# Side chains at the interface between a minibinder and a BrnT family toxin

Let's begin with the surface the binder covers. Our target is a BrnT family toxin from Pseudomonadota, and the site is a largely hydrophobic patch built around beta strands. It also takes in a glutamate, a glycine-containing loop and the chain's N-terminus.

The target sequence is: MDITYDSVKHDRNIRERGLSFARVAEVDFNTALIFPDTRKEYGETRYIALCYLDGRLHVLCFTETGMGIRVISFRKANAREVKRHGKPQTID

Our starting binder, 88 residues long, is: MTLEELFEQGKEKIKEFIEKYLRPYLDNEYLLPPGKDLEFTSEDDDYKITARISRQDDGKHAFFFLELRDKESGLYVRYLIFEKLKKR

A model of the two together, with the target as the first chain:
């Protein structure tokens, strides 16, 4: 799977979040919940993946390409998202 | 219906779709021509599944973009699957 991204956004994400977009290659997409990003009109179809990296839920925004994906944003899920969507919600 | 419910209910449907329509291409790399995407659709009363398969530039892997759509609500989820092709 090809993983592409804007180098400026990638560098910023490392600086601000300590998280390289290259690490998206380590995500297990077989368990990712993926749905369309309808938050606004982007002129292209964008998707949100709720996925795990290092056992921690993350939120990935991406578009599909012919050979893989283009990463738009990648971050750890916040506490509210983990509570709502995290697979190890064992406190219920 | 929520997206989480659709994803969970759809897992077995997606597995069945893969085995029926995609497995032959995974098990015989010569059925996937390089540089050409193949498309598949399966539909029952409740769900529609569409898939696009692309042989990767390395000639050794295939990438699947699958959509599972709930026909009543119009909600859908995607599955991204990257698989190694088998030689005969």

All the structures and binding effects here are computed; none is measured.

At the start, the binder's fourth strand makes a backbone hydrogen bond with target Ile34 and places its Leu80 against target Phe29, Ile34 and Phe62. Its third strand adds two phenylalanines, and its first helix covers target Ala32, Leu33 and Phe35. We build each variant on the best design so far, the reference, and compare the two. Mutations always refer to the binder.

## E4L/F7N

We first take E4L/F7N, which ranks far worse than the starting design. In the binder's first helix, Glu4 rests on target Leu33 and hydrogen-bonds to target His85, while binder Phe7 covers target Ala32 and Leu33. Leucine cannot make that bond, and asparagine offers little hydrophobic surface. The variant cannot be placed reliably on the target, however, so we cannot tell which change matters.

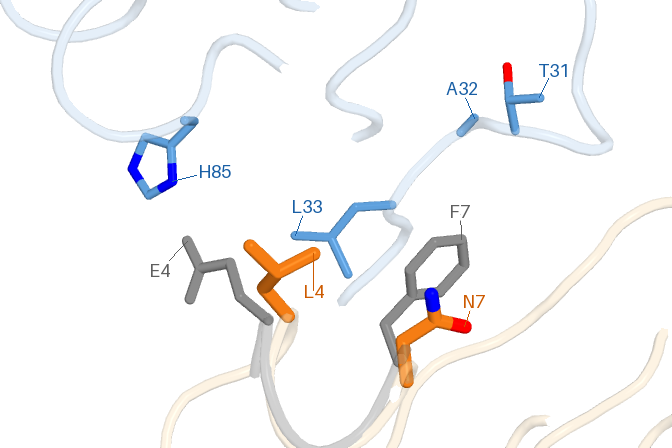
E4L/F7N is overlaid on the reference pose, with old side chains in gray, new ones in orange, and target Ala32, Leu33 and His85 in blue. Only one of the repeated predictions is pictured each time, with dashes for its possible hydrogen bonds; the text counts only contacts that most of the models share.

## F7A/Y76V

F7A/Y76V is predicted to weaken binding greatly. The binder gives up two aromatic rings: Phe7, over target Ala32 and Leu33, and the fourth strand's Tyr76, against target Pro36. With no trustworthy model of this complex, we have no new contacts to inspect and cannot blame either mutation alone. The starting design remains the reference.

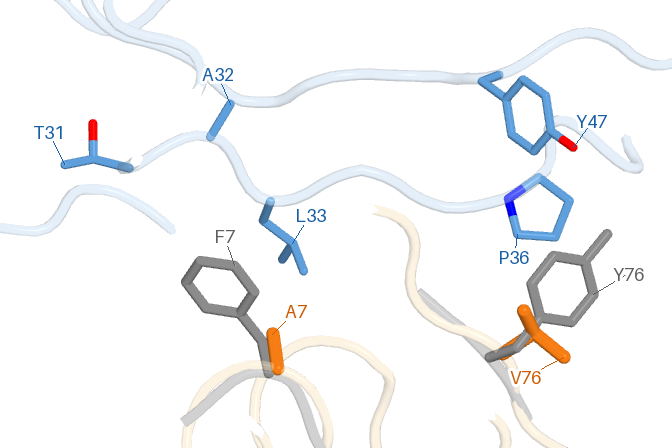
F7A/Y76V is overlaid on the reference pose beside target Ala32, Leu33, Pro36 and Tyr47.

## D57S/R78V

With D57S/R78V, the modelled interface improves, and we have a new reference. On the binder's fourth strand, Val78 keeps arginine's backbone bond to target Ile34 and its packing against target Ile34 and Tyr47. Its predecessor's salt bridge to target Glu64 is gone, but binder Arg52 now supplies one.

In the binder's loop, Ser57 only grazes target Asp2 and Met67, where aspartate leaned on that methionine, and binder Gln56 trades the methionine for a bond to the backbone of target Asp2. Valine plausibly suits a strand over hydrophobic ground, though the two mutations share the credit.

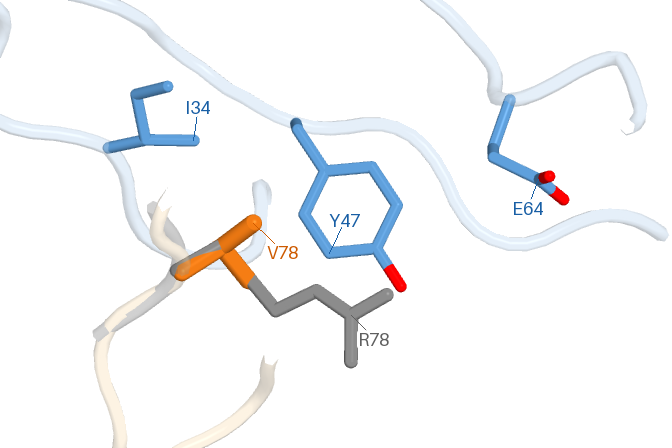
R78V is shown with target Ile34, Tyr47 and Glu64.

## E4D/F63D

The E4D/F63D variant is predicted to bind more weakly, so we set it aside. The binder's shorter Asp4 loses the hydrogen bond to target His85 and hardly reaches target Leu33. On the binder's third strand, Phe63 covers target Met1, Met67 and Gly68, whereas aspartate retains only Met1. Hydrogen bonds from binder Ser54 and Gln56 to the target backbone also disappear. A charge probably fits poorly among methionines, but either mutation could contribute.

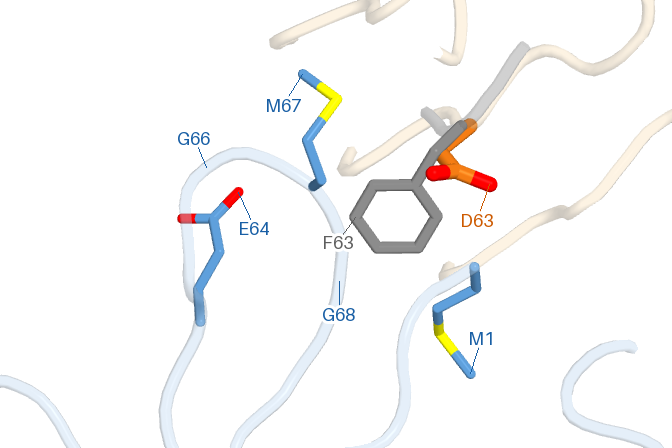
F63D appears beside target Met1, Gly66, Met67 and Gly68.

## Y76V/F82T

Y76V/F82T ranks better, and both mutations carry forward. On the binder's fourth strand, Val76 still meets target Pro36, so that contact needs no ring. Binder Thr82 replaces phenylalanine's packing against target Met1 with a hydrogen bond to its backbone, while binder Gln56 and Leu80 now rest against that methionine. This closer hold on the N-terminus may explain the gain. Notice that Y76V also belongs to the far worse F7A/Y76V variant: a pair's outcome does not tell us each member's effect.

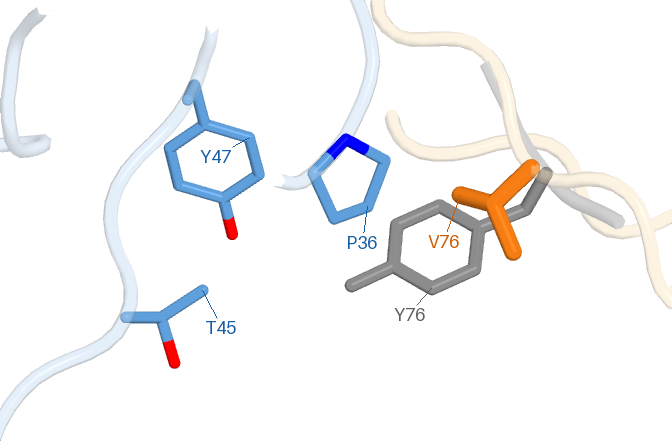
Y76V is shown near target Pro36, Thr45 and Tyr47.

## F7S/Y30S

Now F7S/Y30S, which is predicted to strengthen binding and becomes the reference. Binder Ser7 only brushes target Leu33, giving up phenylalanine's packing on target Ala32 and Leu33. Binder position 30, in a loop, has no lasting target contact before or after. The contacts do not explain the gain, but this design evidently does without Phe7.

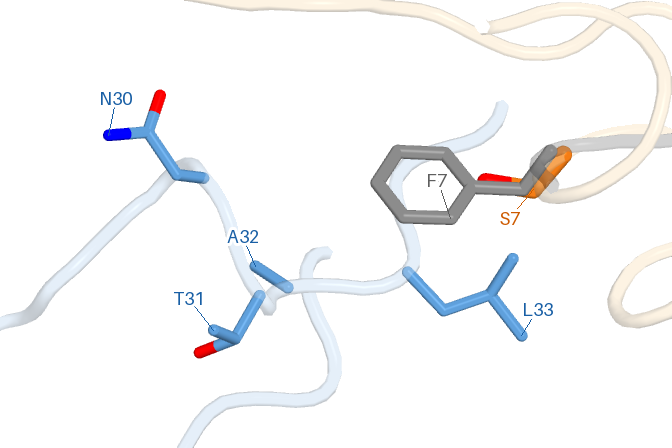
F7S is seen alongside target Asn30, Thr31, Ala32 and Leu33.

## F64M

The single mutation F64M is predicted to be helpful, and we keep it. Neither phenylalanine nor methionine at this position in the binder's third strand makes steady contact with the target. Because strand side chains alternate faces, it probably points away from the interface, and the benefit might come from packing within the binder.

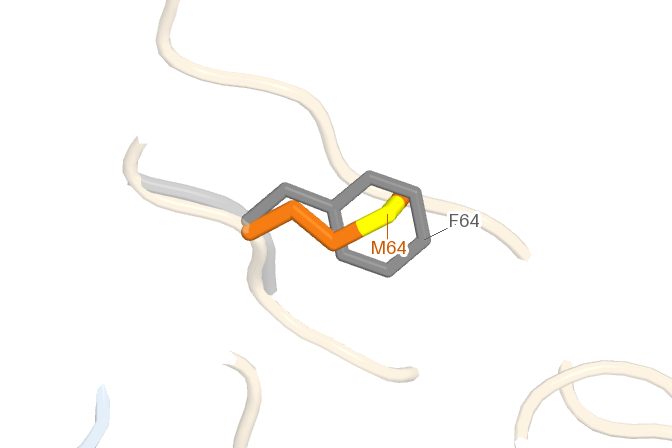
F64M is shown with no target residue close enough to draw.

## L26I/V77I

L26I/V77I ranks about the same, leaving the reference unchanged. Binder position 26, in the first helix, has no steady target contact either way. On the binder's fourth strand, Ile77 skims target Leu33 and Ile34 just as valine does. Conservative swaps outside the main contacts seem to matter little here.

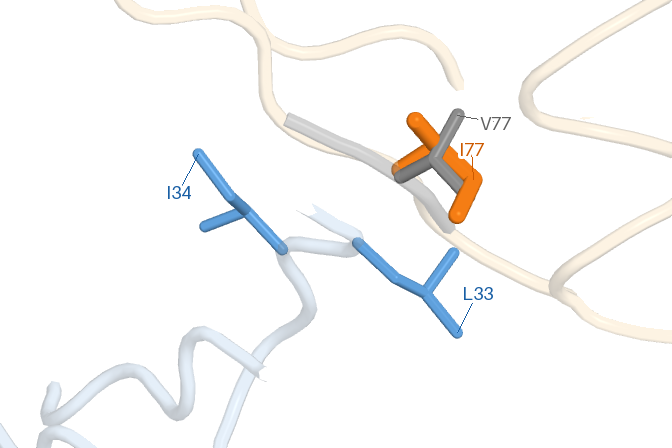
V77I appears with target Leu33 and Ile34.

## R55M/Q56D

For R55M/Q56D, predicted binding is essentially unchanged, and we keep the reference. Position 55, on the binder's second strand, only grazes target Met67 with either side chain. Binder Asp56 preserves glutamine's packing on target Met1 and the bond to its backbone, which may be why it is tolerated. It does bring negative charge near target Asp2, and binder Asp37 now lies near target Glu64, without an evident net cost.

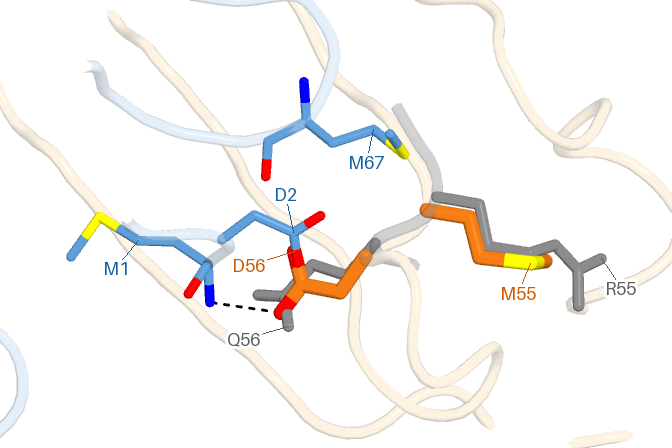
R55M/Q56D is shown with target Met1, Asp2 and Met67.

## Q56Y/L80E

With Q56Y/L80E, the modelled interface deteriorates sharply, and neither mutation is kept. Binder Tyr56 retains glutamine's contacts with target Met1. Binder Glu80 still lies against target Phe29, Ile34 and Phe62, but loses leucine's contact with target Met1, and binder Thr82 loses its bond there too. The likely cost is burying a carboxylate among hydrophobic groups that cannot replace its water, although the pair does not isolate that effect.

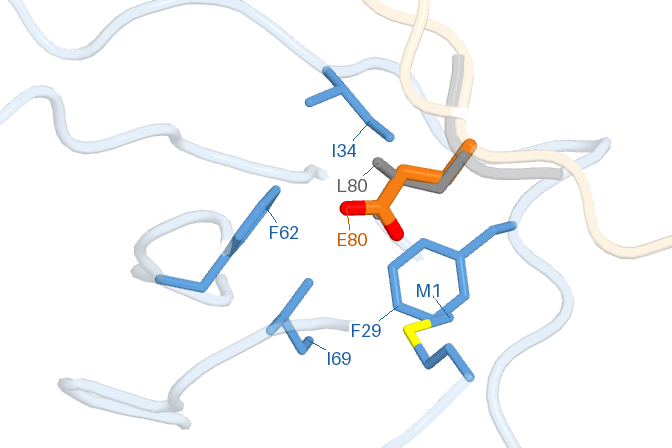
L80E is shown among target Met1, Phe29, Ile34, Phe62 and Ile69.

## L80K/T82S

L80K/T82S ranks far worse than the reference, which stays. Binder Lys80 touches target Phe29, Ile34 and Phe62 but no longer target Met1, and binder Ser82 lacks threonine's bond to that residue. Binder Ser57 also loses a backbone bond to target Asp2, and binder Phe63 leaves target Met67. Both signs of charge at binder position 80 now accompany large predicted losses, suggesting that this patch prefers a nonpolar partner.

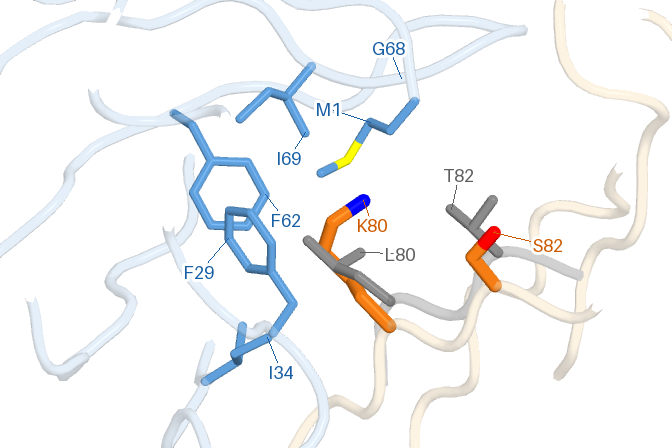
L80K/T82S appears with target Met1, Phe29, Ile34 and Phe62.

## D37P

D37P is predicted to be harmless, with no gain to carry forward. In a binder loop, Asp37 scarcely reaches target Gly66, whereas proline settles against it. A small added contact at the rim apparently counts for little.

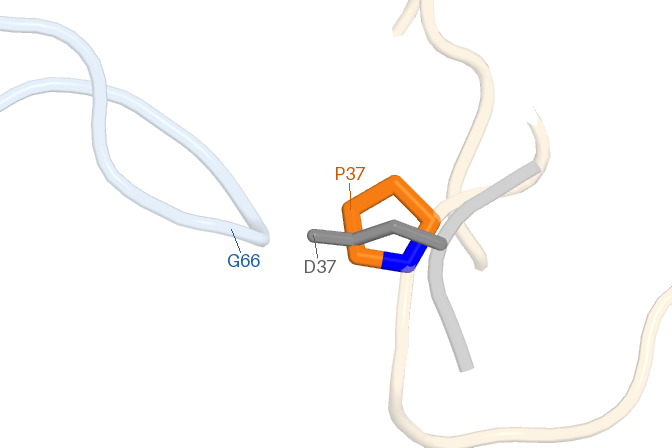
D37P is shown next to target Gly66.

## S54E/E67Y

The S54E/E67Y variant ranks level with the reference and is not adopted. On the binder's second strand, Ser54 hydrogen-bonds to the backbone of target Gly66; glutamate instead lies against target Gly66 and Met67. On its third strand, Tyr67 packs against target Tyr47, which glutamate only brushes. Added packing may offset the lost bond, or both changes may simply be minor.

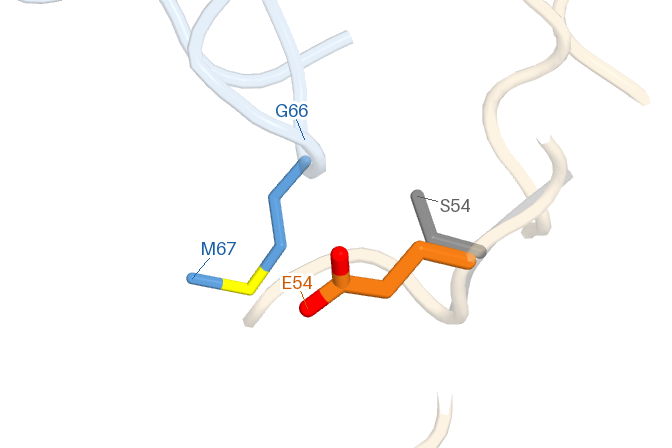
S54E is seen beside target Gly66 and Met67.

## V76M

V76M leaves predicted binding about where it is, so valine stays. Binder Met76 rests on target Pro36 as valine does, and binder Glu67 gains a hydrogen bond to target Tyr47 without an evident benefit. A small hydrophobic side chain seems sufficient over this proline.

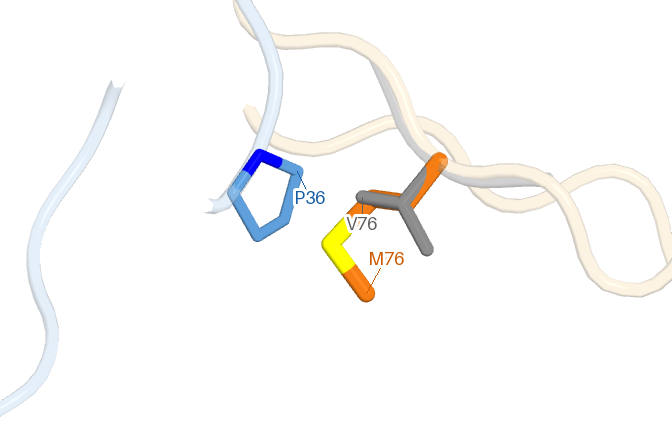
V76M is shown with target Pro36.

## Q56L/F65D

Q56L/F65D is predicted to be very harmful, and the reference stands. Binder Leu56 contacts target Met1 and Met67 but cannot make glutamine's side-chain hydrogen bond, and binder Ser57 loses its backbone bond to target Asp2. On the binder's third strand, Phe65 lies against target Tyr47 and Glu64; aspartate loses the tyrosine and puts its negative charge beside the glutamate. Repulsion, lost aromatic packing and lost hydrogen bonds could all contribute.

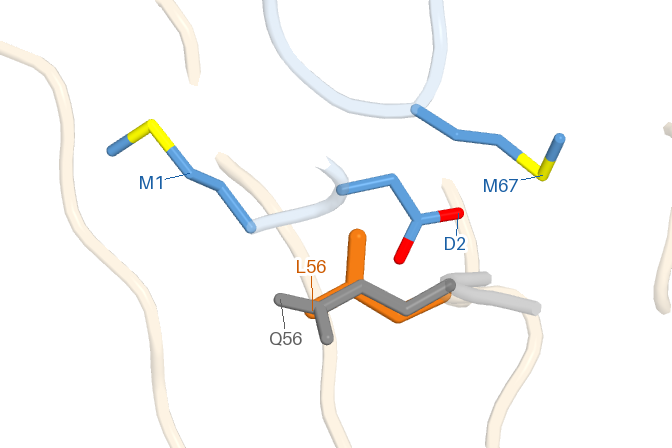
Q56L appears near target Met1, Asp2 and Met67.

## R52L/L80I

With R52L/L80I, the modelled interface is about as good as before, and we retain the reference. Binder Ile80 keeps leucine's contacts with target Met1, Phe29, Ile34 and Phe62, consistent with a preference for hydrophobic bulk. On the binder's second strand, Leu52 touches target Gly66 in place of arginine's salt bridge to target Glu64, and binder Thr82 loses its bond to target Met1. Neither polar interaction appears indispensable in this setting.

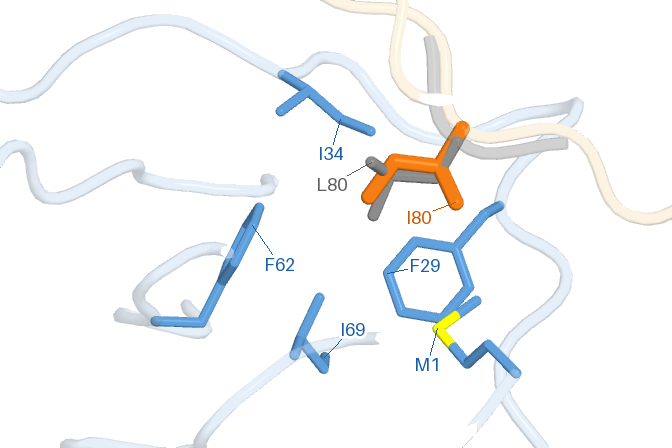
L80I is shown among target Met1, Phe29, Ile34, Phe62 and Ile69.

## F7S/Y30S/D57S/F64M/Y76V/R78V/F82T

Together, these mutations give the best design of the series, which ranks far better than the start and has a confidently predicted interface.

Its sequence is: MTLEELSEQGKEKIKEFIEKYLRPYLDNESLLPPGKDLEFTSEDDDYKITARISRQSDGKHAFMFLELRDKESGLVVVYLITEKLKKR

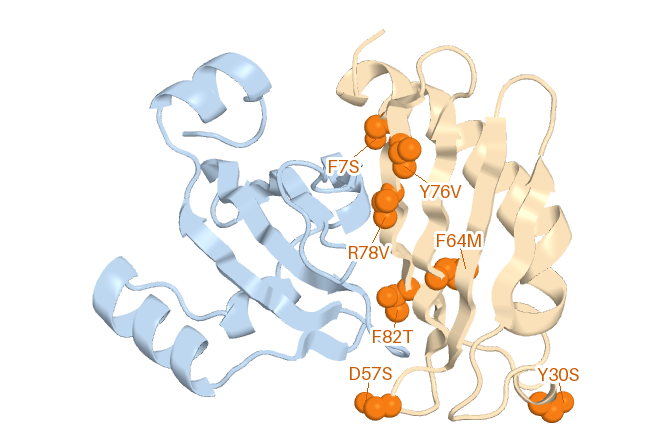
The whole final complex is shown with the target in pale blue, the binder in pale orange, and side chains that differ from the start as orange spheres.

So what does this target want? The predictions favor a binder strand that bonds to the backbone of target Ile34 and presents hydrophobic side chains. On the binder, that means leucine or isoleucine at 80, facing target Met1, Phe29, Ile34 and Phe62; valine at 78, over target Ile34 and Tyr47; and valine or methionine at 76, over target Pro36. Alongside, they favor keeping binder Phe63 against target Met1 and Met67, and binder Phe65 against target Tyr47.

Around that center, the best design uses polar side chains. Binder Gln56 and Thr82 bond to the backbone of target Met1, binder Ser57 to target Asp2, and binder Ser54 to the backbone of target Gly66, while binder Arg52 pairs with target Glu64. Several of these can be traded at no net predicted cost. Away from the interface, methionine is favored over phenylalanine at binder position 64.

What the predictions disfavor is charge in the hydrophobic center. Every variant with a charged residue at binder position 63, 65 or 80 ranks worse or far worse. Each also carries a second mutation, but together they argue for keeping those positions nonpolar.